# Reshaping a minibinder for a Burkholderia substrate binding domain

Our target was a substrate binding domain-containing protein from Burkholderia ubonensis: MDLVKEGFDAAIGSGVEDDANVVARELAPIRPLIVASPAYLAKHGAPATLADLARHDCIRLRSATTGRIREWAFTVDHETVTAPVDGRVVLTDLDAICDAAVAGMGLARLGAHHVLPYLDDGRLVRVLTQYPATGGTIHVYYAHARLTPPKVRAFIDFLTESFAQSAWRARVDAFD

We began with this 76-residue minibinder: MKFEEIKKKFNIPFKSEILSDIFSLFIASGVYKDGEFKIIGLEYDEKKNTITIYLKVKGTDEIEAFVFKILDKKKN

Backbone model:
């Protein structure tokens, strides 16, 4: 990827480019959490195991990019385990999934950055906290130093420091 | 500024999982608050799949615009 030739100052996202032309810096991990409303849990109980997910209404994401339904992966003893999720609701929008979970329509897998306000005011509650859900990492990408303008580099440094020092990051790190 | 207020102010479509993750992280991290840079605008170009970040540099009248390509490759 040649950011300068294409007229971009930088790139941001998830996924890894095997590309010698850019520097990749980690911006923030995606920390998926399994959440539900208190009303849903009062009616259906909380799942105790990953296998219990098969007996719950799980609000699933259909990727707008690939058309595939996103699997729910967890890290168990350093291995990735895909959970048996099913459910009546499939949506393409993470905000819609969050709204559906708040409305009591089922369990949702959402990044901590999405749900912190809802956890703070009790509209959502975490479940399966003993099983870390597997997430990716958001990176920022830029051309090597000679090609990256100083102000672009200063902003990238600002972004990475802001995420690293944020109250959100400290709180998310403390979940584990 | 609350997440809903930011969404309305910038009118950014959150149809993409990656776009939603990026902007939710911006909100959660507080990069919209005080700092060396203040984000004053965002513009999404669906055809190029880019965001333009408009910034005011603290302590100046200087405004910068940086174009970031959004990458969302090889989802598992």
């Amino acid at each position: 990827m040649d950011l300068v030739k294409e007229g971009f100052d930088a790139a941001i996202g998830s996924g890894v480019e095997d590309d010698a032309n850019v520097v990749a810096r980690e911006l923030a991990p995606i920390r998926p959490l399994i959440v539900a409303s208190p009303a849903y849990l009062a009616k259906h109980g909380a799942p105790a195991t990953l296998a219990d997910l098969a007996r719950h209404d799980c609000i699933r994401l259909r990727s707008a990019t690939t058309g595939r339904i996103r699997e729910w992966a967890f890290t168990v003893d350093h291995e990735t385990v895909t959970a048996p999720v099913d459910g009546r609701v499939v949506l393409t929008d993470l905000d819609a999934i969050c709204d559906a979970a708040v409305a009591g329509m089922g369990l949702a897998r959402l990044g901590a950055h999405h749900v912190l306000p809802y956890l703070d005011d009790g509209r959502l509650v975490r479940v399966l906290t003993q099983y870390p859900a597997t997430g990716g990492t958001i990176h920022v990408y830029y051309a090597h130093a000679r090609l990256t303008p100083p102000k672009v580099r200063a902003f990238i440094d600002f972004l990475t420091e802001s995420f690293a020092q944020s109250a959100w990051r400290a709180r998310v790190d403390a979940f584990d | 500024m609350k997440f809903e207020e930011i969404k309305k102010k910038f009118n950014i479509p959150f149809k993409s999982e990656i776009l939603s993750d990026i902007f939710s992280l911006f909100i959660a991290s507080g990069v919209y608050k005080d700092g060396e840079f203040k984000i004053i605008g965002l513009e999404y170009d669906e055809k190029k799949n880019t965001i333009t970040i408009y910034l005011k540099v603290k302590g100046t009248d200087e405004i910068e615009a940086f174009v970031f390509k959004i990458l969302d490759k090889k989802k598992n």

Let's walk around the site. The binder's second helix lay against hydrophobic target residues, including I12, F163 and W168, beside H113 and H114. Its third strand paired with the target's backbone from D9 to S14, and its sheet covered the target's F155.

Every structure and binding effect here came from computation, with nothing measured. Each variant was built on, and compared with, the best design so far, which we'll call the incumbent.

## E to N at position 17, F to L at 37, V to I at 67, L to D at 71

The binder's E17 formed a salt bridge with target R70, and F37 touched target A154, F155 and F158. V67 and L71 paired with the target's strand. With these four mutations applied, predicted binding was greatly reduced.

The bridge vanished, binder L37 found no steady partner, and D71 lost the backbone bond to target S14. Any of these losses could have contributed.

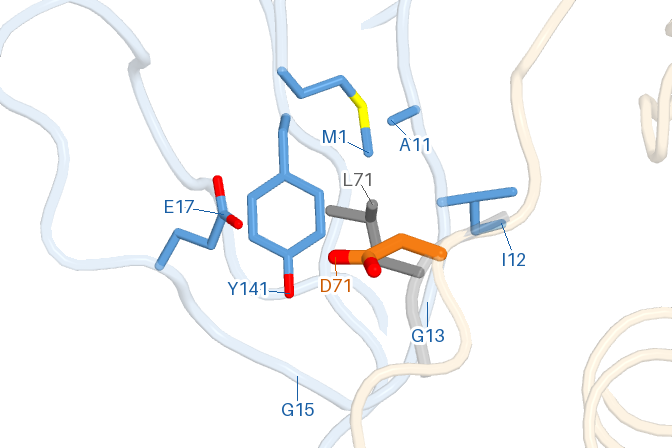
L to D at position 71, with the old side chain gray, the new one orange, and target residues including M1, A11 and Y141 blue. The close-ups each come from a single predicted structure, whose polar contacts are dashed; only those that persist from model to model count as bonds in the text.

## Y to E at position 32

This tyrosine, on the binder's second helix, had no stable hold on the target. Basically, glutamate pushed predicted binding downward.

It found no partner either, so local contacts don't explain the result, although binder S24 lost its hydrogen bond to target H114.

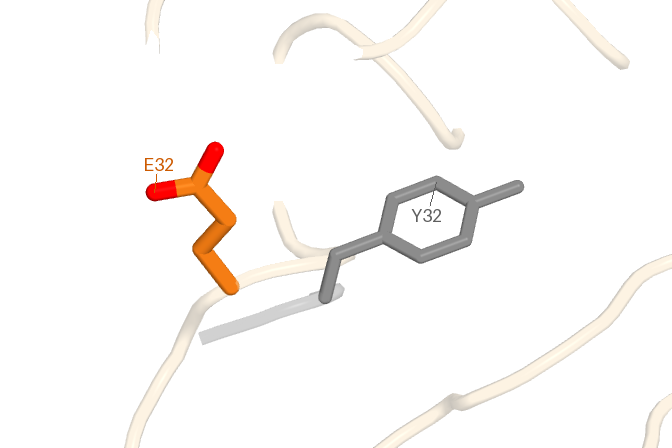
Y to E at position 32, with no target residue near enough to draw.

## L to A at position 25

The binder's L25 reached among target A28, H113, I138, F163 and W168. The alanine variant's predicted affinity, set against the incumbent, came out ahead, and we carried it forward.

Alanine kept only target H113 and F163, but binder F14 gained packing and a backbone hydrogen bond with target L94. Perhaps the smaller side chain let the binder settle better as a whole.

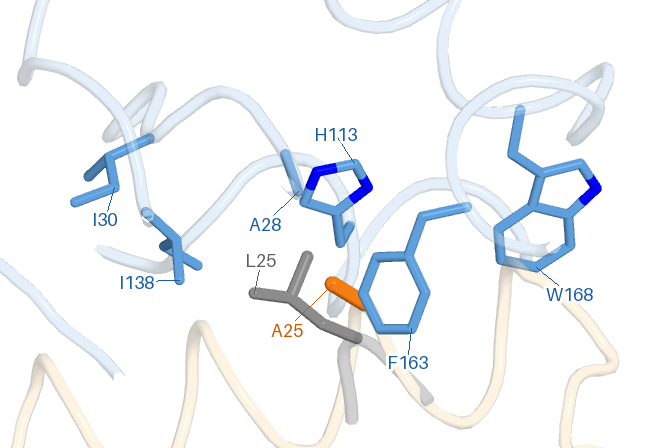
L to A at position 25, among target H113, I138, F163 and W168.

## E to R at position 4, S to N at 29, E to G at 64, K to A at 73

Binder E4 and E64 formed salt bridges with target R123 and K151, respectively. S29 touched target F163, and K73 bonded to target S14 through its backbone. With these mutations applied, binding was presumably reduced.

Binder R4 now paired with target D99, and N29 with target S166, but both original bridges were gone. Those losses, or a flexible glycine within a strand, may have outweighed the gains.

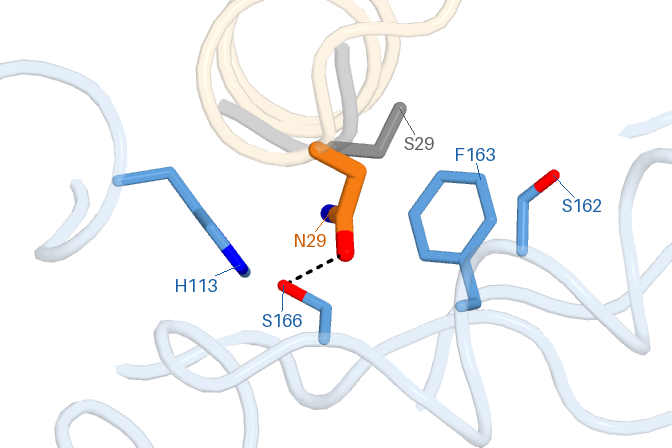
S to N at position 29, near target S162, F163 and S166.

## F to I at position 68

On the binder's third strand, F68 nestled against target A10, I12, V140 and F155. Basically, this single mutation pushed predicted binding sharply downward.

Isoleucine touched target A10, A11 and I12 but missed V140 and F155, and the backbone bonds to target S14 disappeared. The ring's reach probably helped seat the whole strand.

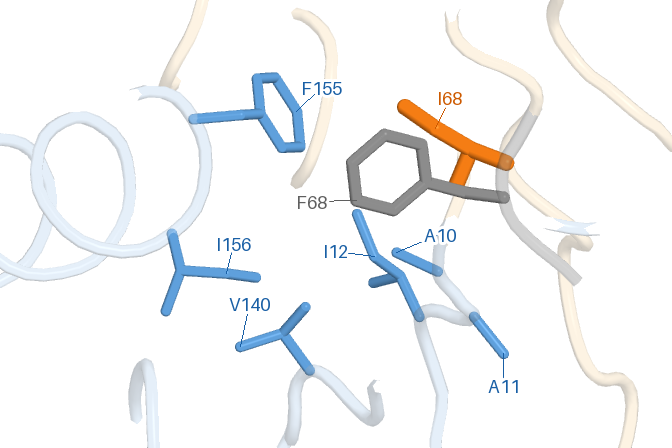
F to I at position 68, with target A10, I12, V140 and F155.

## A to Y at position 25, F to N at 37, L to M at 71, K to L at 73

Binder A25 met target H113 and F163, F37 rested on the target helix bearing F155, and L71 and K73 bonded to target S14. This variant's modelled affinity came out far behind the incumbent's.

Binder N37 lost its grip, M71 left target Y141, and Y25 refilled the space alanine had opened. Lost packing and renewed bulk were both plausible causes.

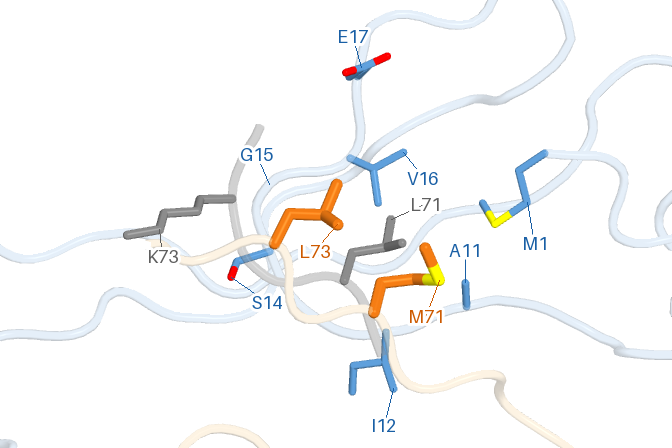
L to M at position 71 and K to L at 73, along target M1, A11, S14 and V16.

## E to I at position 17, E to D at 46, F to M at 68, L to Q at 71

Binder E17 paired with target R70 and R109, while E46 only grazed the target. F68 and L71 lay along the target's strand. With these mutations applied, binding was expected to be much weaker.

Isoleucine could make neither salt bridge, binder M68 missed target V140 and F155, and Q71 lost its bond to target S14. The damage may have been shared among them.

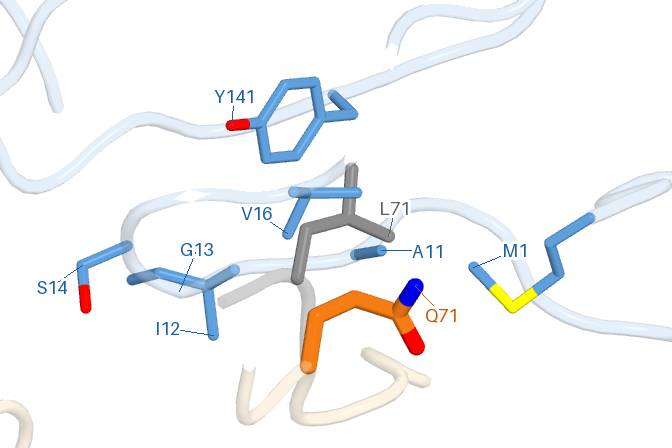
L to Q at position 71, near target M1, S14, V16 and Y141.

## A to M at position 25

The incumbent's alanine touched just H113 and F163 on the target. Basically, methionine drove computed binding far downward.

It reached four more target residues, A28, I30, I138 and W168, yet binder F14 lost its hold on target L94. Notice the apparent trade: filling this pocket seemed to cost a better fit elsewhere.

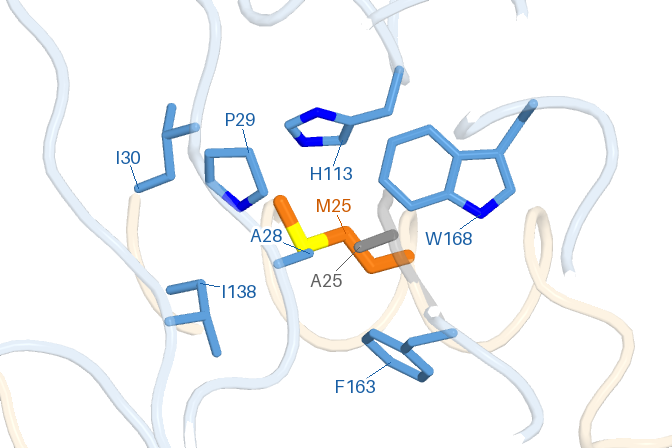
A to M at position 25, among target I30, H113, I138, F163 and W168.

## A to L at position 25, K to E at 33, F to L at 37, L to V at 71

Binder A25 sat against target H113 and F163, and K33 had no steady partner. F37 touched target A154, F155 and F158, and L71 touched target M1, A11 and Y141. The variant's predicted affinity came out behind the incumbent's.

The restored L25 regained its old contacts, binder L37 kept only target F158, and V71 preserved the strand pairing. Bulk at 25 was again a suspect, alongside the missing ring at 37.

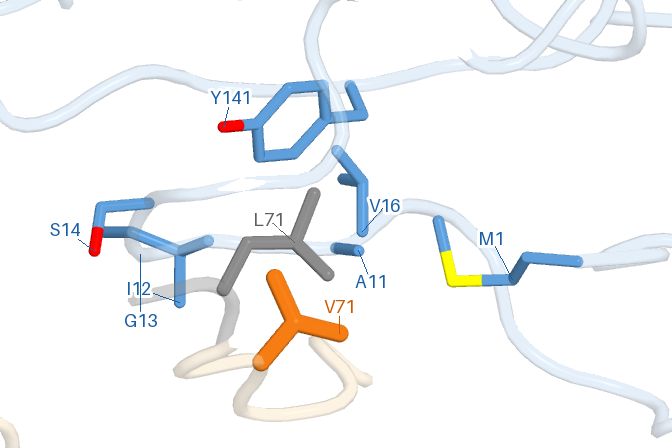
L to V at position 71, beside target A11, G13 and Y141.

## A to R at position 25

Here a long, charged side chain replaced the methyl group facing target H113 and F163. With arginine in place, binding was presumably much reduced.

The binder shifted, R25 touched only target W168, and F14 lost its backbone bond to target L94. This largely hydrophobic pocket likely suited neither the size nor the charge.

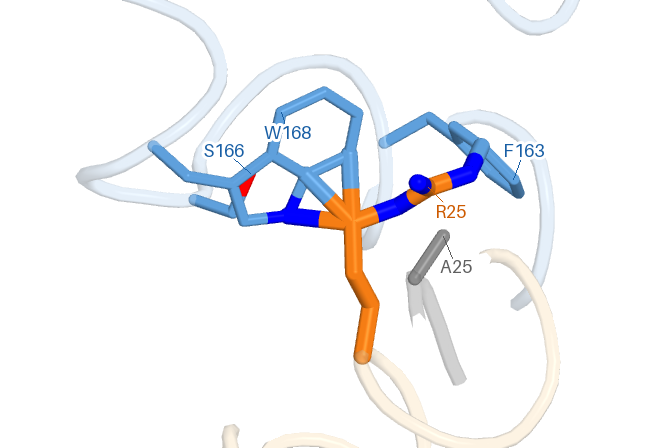
A to R at position 25, with the old binder laid onto the new pose near target F163, S166 and W168.

## E to F at position 17, S to Q at 24, S to Y at 29, D to S at 72

Binder E17 held two target arginines, S24 met target H113 and H114, S29 met target F163, and D72 brushed target S14. Basically, these mutations pushed predicted binding steeply downward.

The variant couldn't be placed reliably, so we had no contacts to interpret. Three larger side chains on one helix might have crowded the interface.

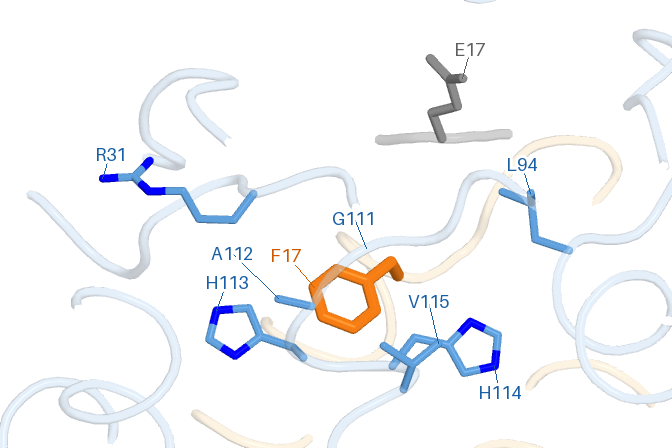
E to F at position 17, with the variant laid onto the incumbent's pose near target L94, H113 and H114.

## S to R at position 16, S to A at 24, F to M at 37, V to A at 67

Binder S16 skimmed target L61 and L94, and S24 faced target H113 and H114. F37 leaned on the target's F155 helix, and V67 on its F8. Set against the incumbent, this variant's computed affinity fell far behind.

Again the binding arrangement was too uncertain to tell us which mutation mattered.

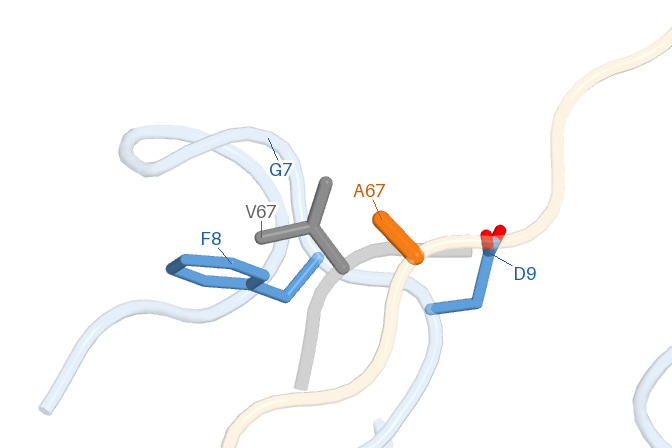
V to A at position 67, beside target G7, F8 and D9.

## S to L at position 29, Y to E at 32, V to T at 67, D to E at 72

Binder S29 touched target F163, while Y32 had no lasting contact. V67 paired with target D9 and A10, and D72 grazed target S14. With these mutations applied, binding was presumably enhanced, and all four joined A25 in the incumbent.

Binder L29 covered target S162 and F163. E32 hydrogen-bonded to target S166 and the backbone of A167 and W168, while T67 and E72 made only glancing contact. Remember that E32 alone had lowered the starting design's predicted binding. Its new surroundings may have let it engage, though no single mutation can take the credit.

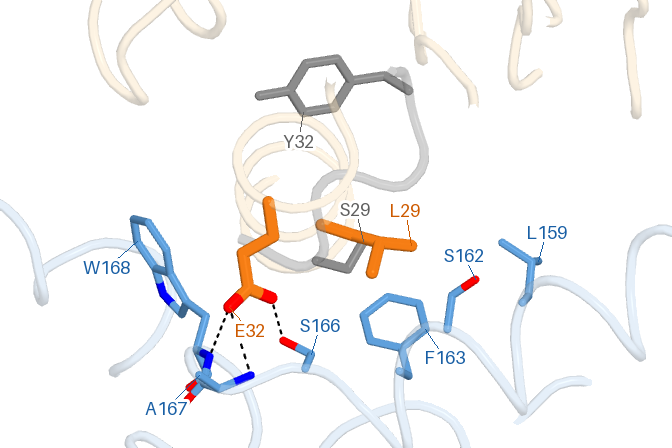
S to L at position 29 and Y to E at 32, against target S162, F163, S166, A167 and W168.

## S to T at position 24

The binder's serine lay against target H113 and H114. Basically, threonine left predicted binding about where it was, so the incumbent stayed.

It touched the same histidines, suggesting room for an extra methyl group but little reward.

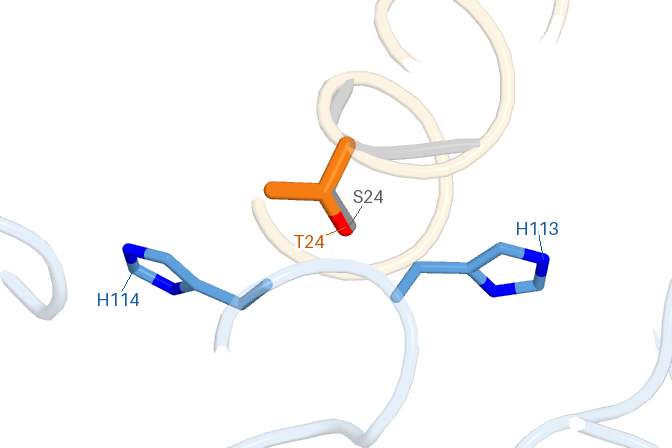
S to T at position 24, beside target H113 and H114.

## D to F at position 21, K to S at 33, F to M at 68, L to Y at 71

Binder D21 touched target I30, and K33 touched target S162. F68 reached target V140, F155 and I156, while L71 met target M1, A11 and V16. The variant's predicted affinity came out behind the incumbent's.

Binder F21 spread into the pocket once occupied by L25, and Y71 kept leucine's contacts. S33 disengaged, and M68 lost target V140 and I156. Crowding at the helix or looser strand packing could have been responsible.

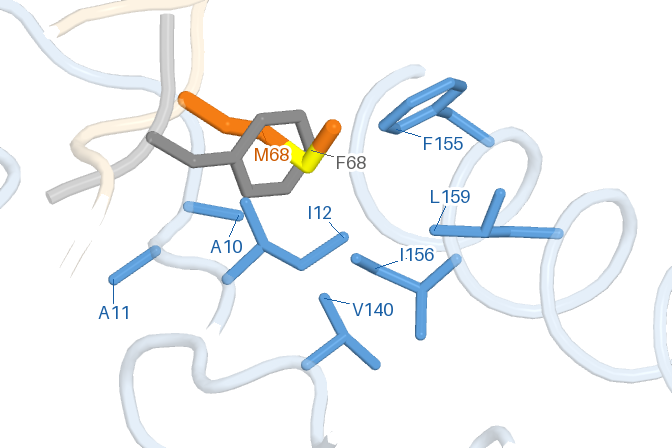
F to M at position 68, among target I12, V140, F155, I156 and L159.

## What this target wanted from a binder

The best design combined L to A at position 25, S to L at 29, Y to E at 32, V to T at 67 and D to E at 72. Its interface was confidently modelled, and its predicted binding was far better than at the start.

Here is its sequence: MKFEEIKKKFNIPFKSEILSDIFSAFIALGVEKDGEFKIIGLEYDEKKNTITIYLKVKGTDEIEAFTFKILEKKKN

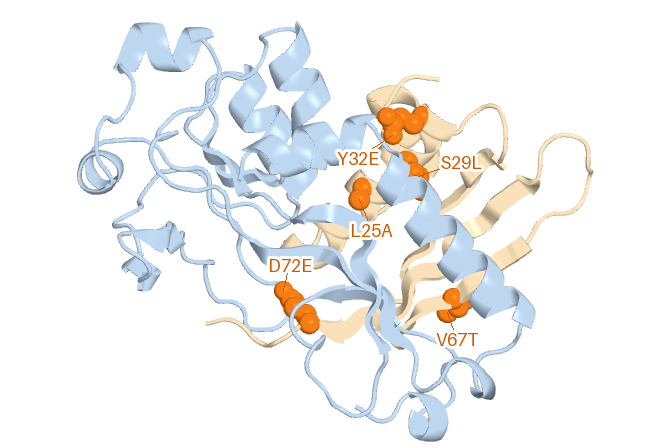
The final complex, with the target pale blue, the binder pale orange, and side chains that differ from the start as orange spheres.

So what should you take home? On the binder's second helix, the predictions favored alanine at 25 and accepted serine or threonine at 24. They favored hydrophobic L29 and hydrogen-bonding E32, facing target residues 162 to 168, as part of a combination.

On the binder's sheet, they favored phenylalanine at 68 and backbone pairing with target A10, I12 and S14. Keeping acidic E17, aromatic F37 and hydrophobic L71 on the binder also looked prudent, though those changed only alongside other mutations.

Above all, the predictions argued against bulk at 25 and against giving up the ring at 68. A side chain that touched more of this target often belonged to a binder predicted to hold it less well.